Minibinder designs against a Flavobacterium DUF1508 domain-containing protein

Target sequence: MFYKLFILGVFSIYRSKDGQYRFCFNSRKGKPLFTSSKFELRFECEDAVRVLQEAVGLLTFETTKNSDGSVTLVCQFATFLVKSRKFTTAFRQQKAVDELKRTAAKAEILDFSSALDVFPD

Starting binder sequence: MEEEFEEAAKEFVEFLKSEEFKEYSKKSKNARNLKKLLLNAKTAKEIVAYVLTIYVIFRLPLPEALKFKNSEEAEEFAKILSKYLKKLQ

Folding the sequences together gives this model.
């Protein structure tokens, strides 16, 4: 139990409501920080995570201001897009980017598309 | 570092010309699309992103030289690779 509070950030693969797949990068405290665009197939989603892990040092984010004054970061990489959660301060925004860049390359990939456990690949 | 980038660029272009890539491309729209995107890419980030994606899709071992530590390394590799990519066109 306690070891999960101190592990590096993790990638989580989910099946969204429309049956497509996404990945999410969670902080070491389990907070969802970045979420991907959709993938039709689970292995495409996993491949995208691995591409991001290899290229994490090269990611650049564009800042988008929301109507409520918060900001969202967007990164287009190869054929997919990654969006951050909303941040209210530049400090929190930068800490999330720093955590991604510091930990993503070695982060575990956890597959929570559990509907697939009933129908094995 | 330039020597390692030259070798990686040549090796990558040889892969794009290989029978393995050609055979897979007959069956995979993604592989054909990525090659086209790579050949039309205008920035170093685009070039590197497509190169890394091809390595992952084809399950190719990524050379240590292509594990870029900063954007300057990626830009240098992209410039070198662009010279060899033009010879494919």
């Amino acid at each position: 139990m306690f070891y999960k509070l101190f592990i590096l950030g993790v990638f989580s693969i989910y099946r969204s409501k429309d049956g497509q797949y996404r990945f999410c990068f969670n902080s070491r405290k389990g907070k969802p920080l970045f979420t991907s665009s959709k993938f039709e197939l689970r292995f495409e989603c996993e491949d995208a995570v691995r591409v991001l892990q290899e290229a994490v040092g090269l990611l650049t984010f564009e800042t988008t201001k929301n109507s409520d004054g918060s900001v969202t970061l967007v990164c287009q990489f190869a054929t997919f897009l990654v969006k951050s959660r909303k941040f209210t301060t530049a400090f929190r925004q930068q800490k999330a980017v720093d955590e991604l860049k510091r930990t993503a390359a070695k982060a575990e990939i956890l597959d929570f598309s559990s509907a697939l456990d009933v129908f094995p690949d | 570092m330039e020597e390692e980038f030259e070798e990686a660029a040549k090796e990558f272009v040889e892969f794009l010309k290989s029978e393995e890539f050609k055979e897979y491309s007959k069956k995979s729209k993604n592989a054909r699309n990525l090659k086209k995107l790579l050949l039309n890419a205008k920035t170093a980030k685009e070039i590197v992103a497509y190169v890394l994606t091809i390595y992952v899709i084809f399950r190719l071992p990524l050379p240590e030289a292509l594990k870029f530590k900063n954007s300057e390394e990626a830009e240098e590799f992209a410039k070198i690779l662009s010279k060899y990519l033009k010879k494919l066109q």

All structures and outcomes described here were predicted by a model, and none was measured in an experiment.

Design 1. The mutations K45->E and V56->M, both in helix 4 of the binder, underperformed the starting sequence in silico. The first reversed a charge and the second lengthened a hydrophobic side chain. Neither this design nor the starting binder could be placed reliably on the target, so no contacts explained the difference. The starting binder remained the parent sequence.

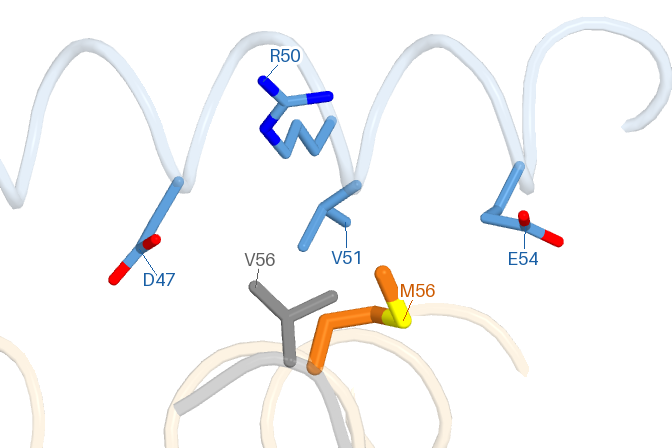
V56->M near target D47, R50, V51 and E54, with the old side chain in gray, the new one in orange and target residues in blue. Each close-up shows one of several predicted models, with close polar atoms joined by dashes; the discussion ignores those that don't recur across predictions.

Design 2. Pairing V56->M with K67->L, in a binder loop, was predicted to destabilize the complex. The loop traded a positive charge for a hydrophobic group, and the binding mode stayed uncertain. Both designs carrying M56 had now ranked lower, but neither tested it alone.

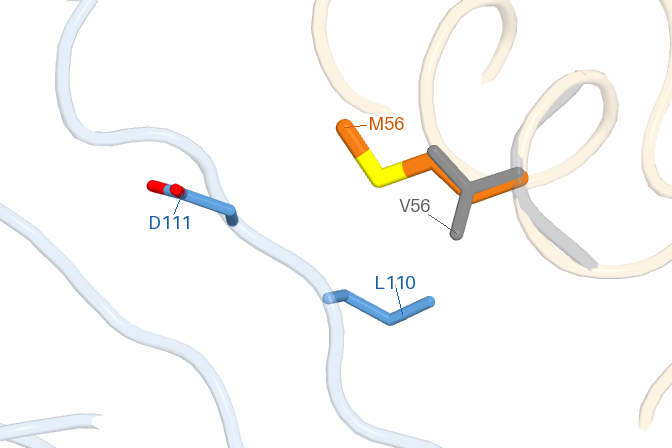
V56->M with target L110 and D111, the parent binder superimposed on the new pose.

Design 3. For A49->L in helix 4 together with L62->H in a loop, the predicted effect was negative. One mutation added bulk to the helix, while the other made a hydrophobic position more polar. With no dependable placement before or after, the cost could not be traced to either.

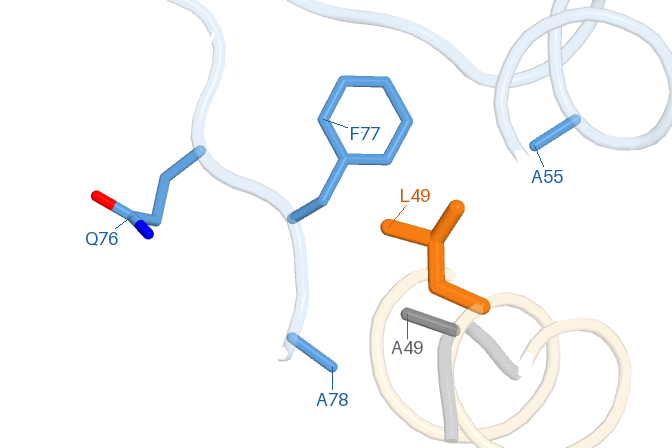
A49->L beside target A55, Q76, F77 and A78.

Design 4. L52->I with V56->F underperformed the parent sequence in silico. Both helix 4 positions stayed hydrophobic but changed shape, gaining a beta-branch at 52 and an aromatic ring at 56. The extra nonpolar surface did not settle the binder onto a definite site.

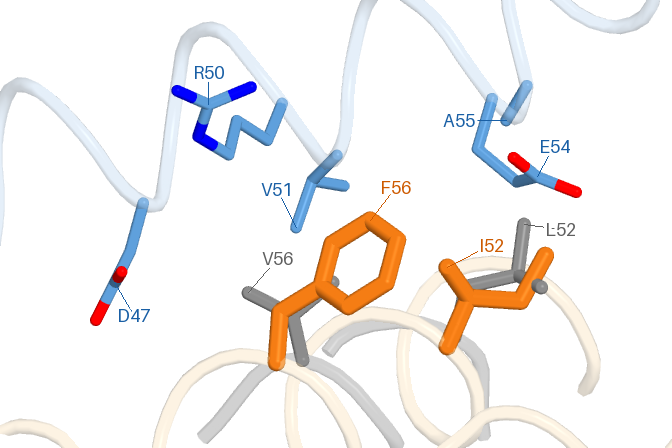
V56->F and L52->I with target D47, R50, V51, E54 and A55.

Design 5. V48->A and L52->R were together predicted to destabilize the complex. They trimmed one hydrophobic side chain on helix 4 and replaced another with a long, charged one. Losing nonpolar surface may have mattered, although the pose was too uncertain to show it.

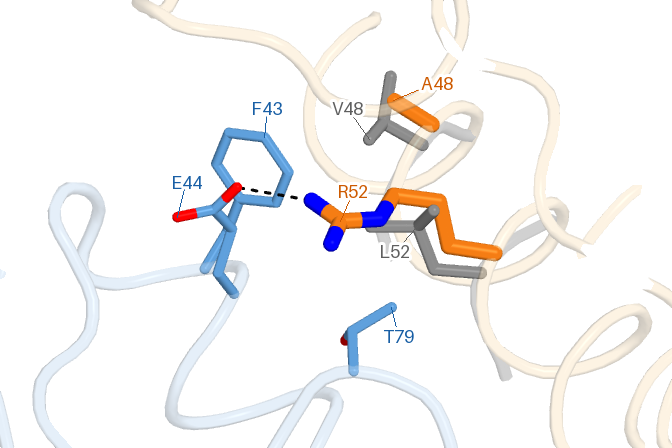
L52->R and V48->A with target F43, E44 and T79, the parent binder overlaid on the new pose.

Design 6. The single loop mutation R59->K had a negative predicted effect. Lysine kept the positive charge but lacked arginine's flat guanidinium group, which can donate several hydrogen bonds at once. This suggested that charge alone was insufficient here, though neither model identified a trustworthy partner on the target.

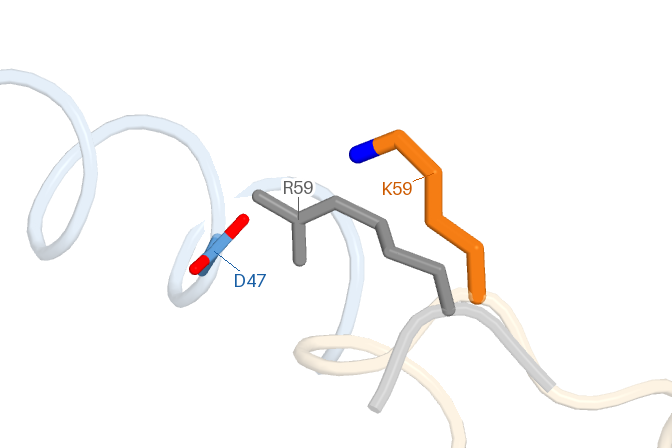
R59->K and target D47.

Design 7. With Y50->I in helix 4 and A74->V in helix 5, the predicted effect was about neutral. Exchanging an aromatic side chain for an aliphatic one and enlarging an alanine left the binding mode unresolved. The mutations could each have been harmless or could have offset one another, and neither was kept.

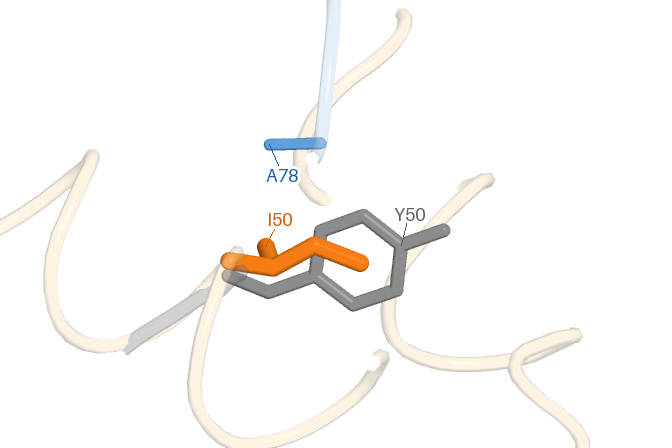
Y50->I beside target A78.

Design 8. L52->A, made alone, underperformed in silico. Cutting this helix 4 side chain back to a methyl group removed hydrophobic bulk, so the leucine probably contributed something. Without a reliable complex, it was unclear whether that contribution lay in meeting the target or in supporting the binder's fold.

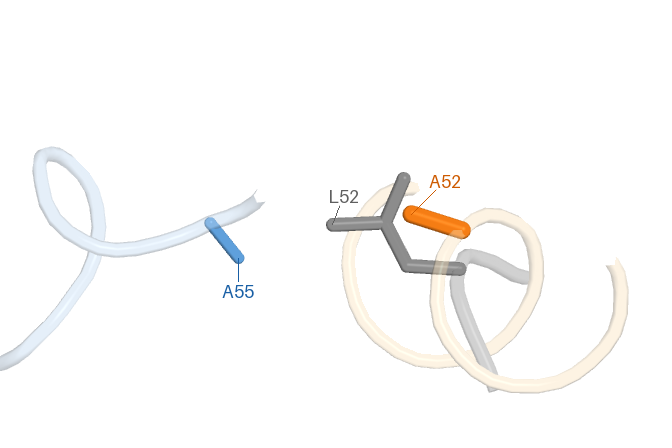
L52->A beside target A55.

Design 9. Combining L52->I with V56->R was predicted to destabilize the complex. This put a long cation in place of a compact hydrophobic residue on helix 4, and the binder still found no convincing orientation. Methionine, phenylalanine and arginine at 56 had all appeared in lower-ranked designs, always alongside a second mutation.

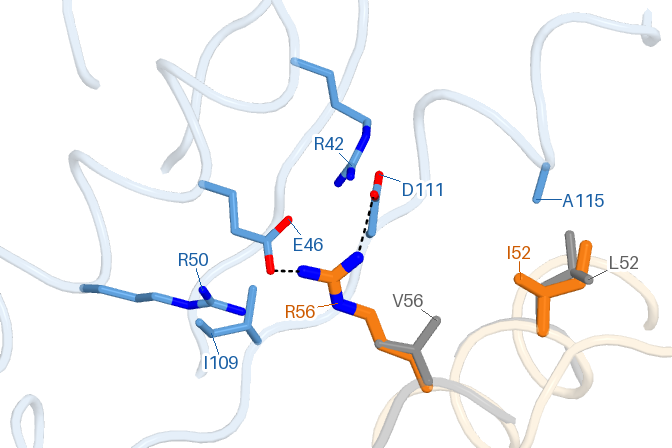
V56->R and L52->I with target R42, E46, R50, I109, D111 and A115, the parent binder superimposed on the new pose.

Design 10. The predicted effect of K45->R with K67->Y was negative. Helix 4 retained its positive charge at 45, while the loop exchanged a lysine for an aromatic ring. The placement remained doubtful and offered no structural explanation, and the starting binder continued as the parent sequence.

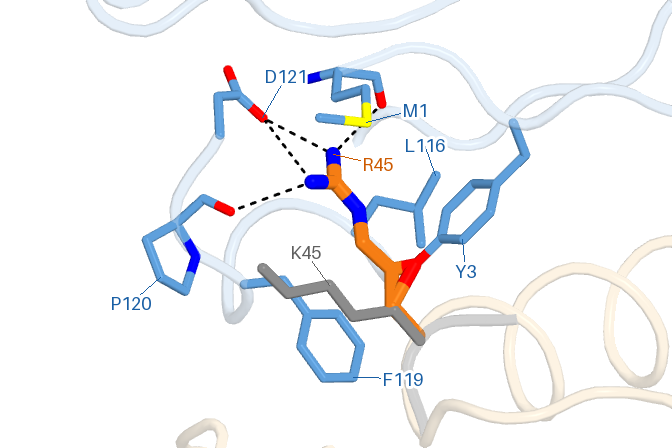
K45->R with target M1, Y3, L116, F119, P120 and D121, the parent binder overlaid on the new pose.

Design 11. K45->L outperformed the parent sequence in silico. Where the lysine version had no well-defined binding mode, the new leucine on helix 4 rested against target F77, a strand residue. A nonpolar side chain could plausibly cover that ring without the cost of burying a charge. This reading also fitted the earlier designs with glutamate or arginine at 45, although both carried other mutations. This design became the parent sequence.

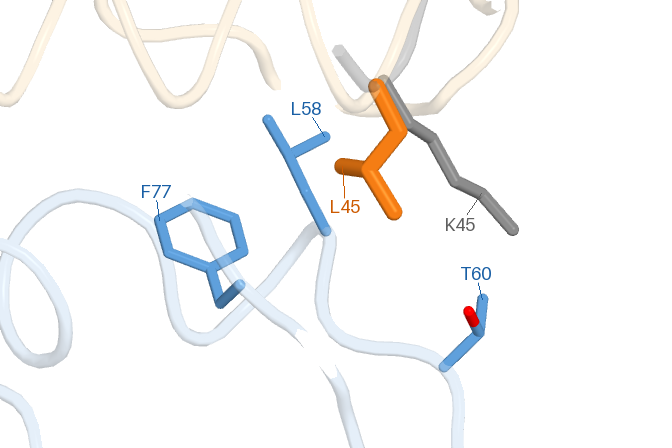
K45->L among target L58, T60 and F77.

Design 12. A49->G with T53->S was predicted to stabilize the complex by a large margin. Both mutations made helix 4 side chains smaller. Binder A49 had sat against target F77 and A78, whereas G49 only grazed those residues and V51. Binder S53 brushed target V51 and A78, as the threonine had. Elsewhere, binder Y50 gained contact with target T79, and binder N30 lost its hydrogen bond to target E44. Less bulk may have let the helix seat more favorably, but the two mutations were not separated. Both were carried into the new parent sequence.

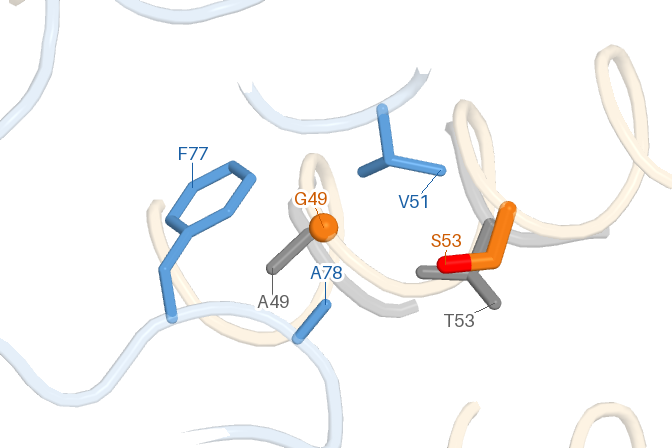
A49->G and T53->S facing target V51, F77 and A78.

Design 13. G49->F underperformed severely in silico. The glycine had lain in light contact with target V51, F77 and A78, and with phenylalanine the binder no longer held a reliable position. There was probably no room for a ring between helix 4 and this surface. That agreed with the results for glycine and leucine at 49, each tested as part of a pair.

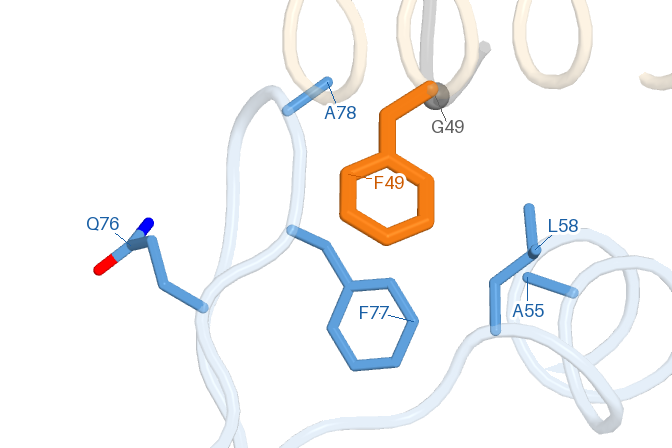
G49->F with target A55, L58, Q76, F77 and A78.

Design 14. For L34->Y, in helix 3, the predicted effect was strongly negative. The leucine had only skimmed target T79, while the tyrosine leaned on this loop residue and formed a hydrogen bond to it. These contacts did not account for the loss. The larger ring may have disturbed the binder's fold or its seating, and an added hydrogen bond was evidently no guarantee of a better prediction.

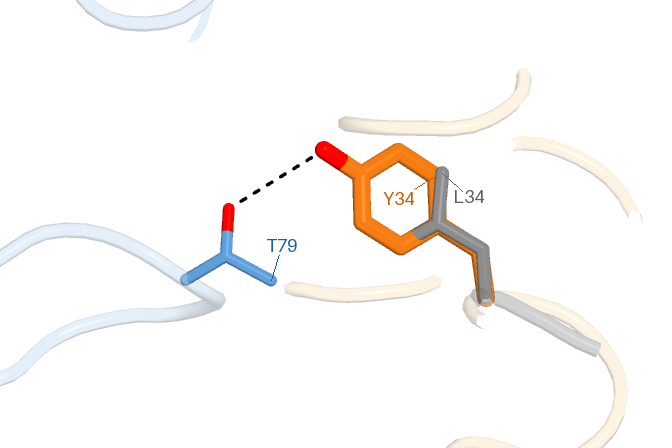
L34->Y next to target T79.

Design 15. L52->M together with R59->K was predicted to destabilize the complex substantially. On helix 4, methionine lay against target A55 just as leucine had. In the binder loop, however, R59 had formed a salt bridge with target D47, and lysine made no lasting contact with the target. The lost bridge was the likelier cause, especially as R59->K alone had ranked lower on the starting sequence, but a cost from M52 could not be excluded.

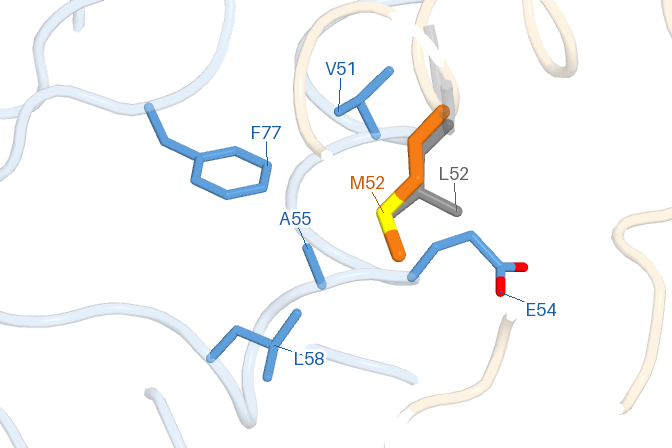
L52->M with target V51, E54, A55, L58 and F77.

Design 16. S53->P fell far behind the parent sequence in silico. The serine had made glancing contact with target V51 and A78, and the proline version lost its defined binding mode. Proline lacks the backbone NH needed for helical hydrogen bonding, so it probably distorted helix 4 where it faced the target.

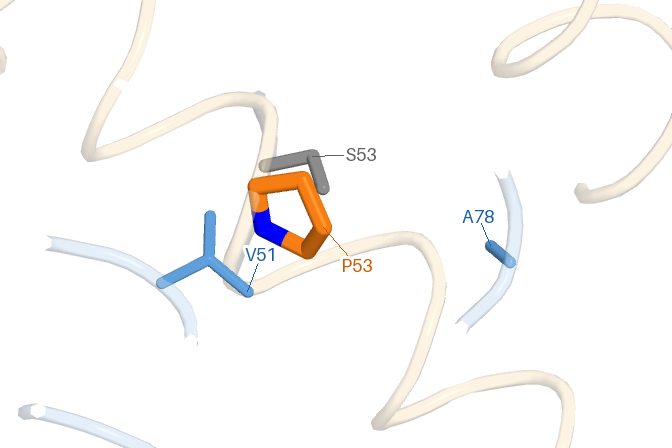
S53->P opposite target V51 and A78.

Design 17. The predicted effect of L34->I with L62->F was negative. In helix 3, isoleucine kept leucine's marginal contact with target T79. In the loop, phenylalanine rested on target E54, as leucine had before it. The unchanged partners left the decline unexplained, and both leucines stayed in the parent sequence.

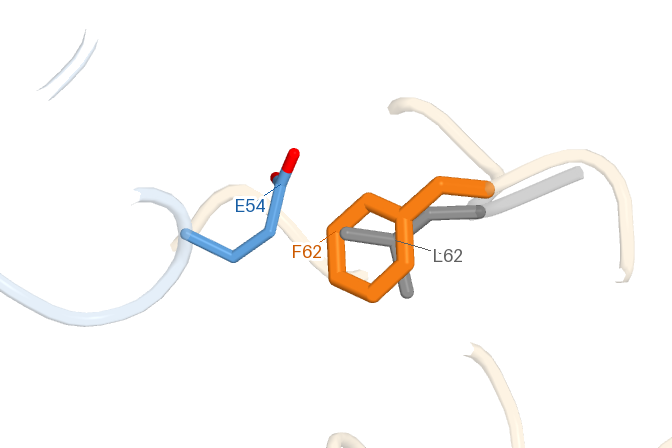
L62->F beside target E54.

Design 18. S71->Q and K87->E, both in helix 5, were predicted to stabilize the complex. Serine had made only faint contact with target L58, whereas the longer glutamine lay against it and hydrogen-bonded to its backbone. Binder position 87 had no persistent target contact as either lysine or glutamate. Meanwhile, binder L45 lost its contact with target F77. The glutamine's reach offered the most direct explanation for the gain, though an indirect effect of the charge reversal was not ruled out. Both mutations were kept.

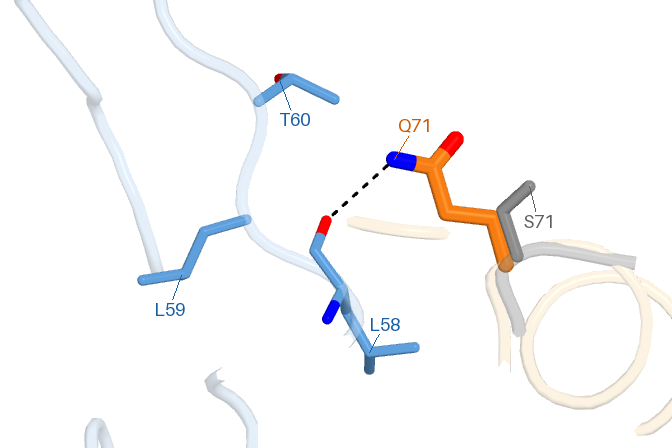
S71->Q with target L58, L59 and T60.

Design 18 was the best overall. It carried K45->L, A49->G, T53->S, S71->Q and K87->E, had a confidently modelled interface, and far outperformed the starting binder in silico.

Final binder sequence: MEEEFEEAAKEFVEFLKSEEFKEYSKKSKNARNLKKLLLNAKTALEIVGYVLSIYVIFRLPLPEALKFKNQEEAEEFAKILSKYLKELQ

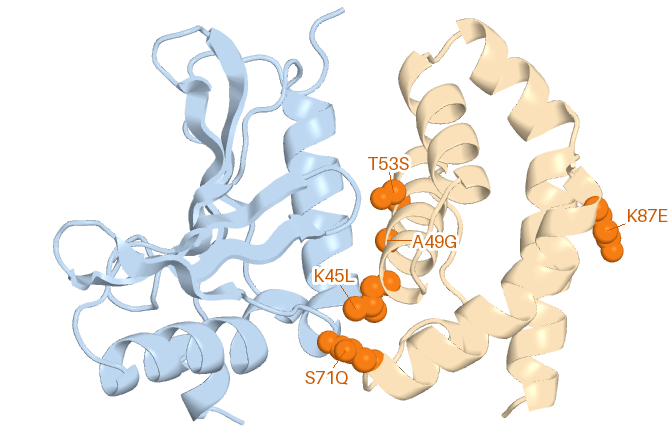
The whole final complex, with the target in pale blue, the binder in pale orange and side chains that differ from the start as orange spheres.

The predictions favored a largely hydrophobic binder face laid along the target's helical residues D47, R50, V51, E54, A55 and L58 and the neighboring F77 to T79 segment. Helix 4 supplied the center, with binder V56 against target D47, R50 and V51, binder L52 against target A55, and binder Y50 against target A78 and T79. Binder L62 covered target E54, and binder F68, Q71 and A74 gathered around target L58. No design that changed L52, V56 or L62 ranked higher, although most of those tests involved paired mutations. The evidence for needing tyrosine at 50 or alanine at 74 was weaker, and F68 was never varied.

Among polar contacts, the models favored arginine at binder position 59 for the salt bridge to target D47, and, less certainly, glutamine at 71 to reach the backbone of target L58. They preferred small residues, glycine at 49 and serine at 53, where helix 4 passed target V51 and A78. Leucine at 45 helped to establish a binding mode, even though its contact with target F77 did not survive into the final model. The predictions argued against a bulky residue at binder position 49, proline at 53, lysine in place of R59, alanine at 52 and tyrosine at 34. Overall, they favored compact hydrophobic side chains supported by well-placed polar contacts, with clearance left for helix 4 to lie against the target.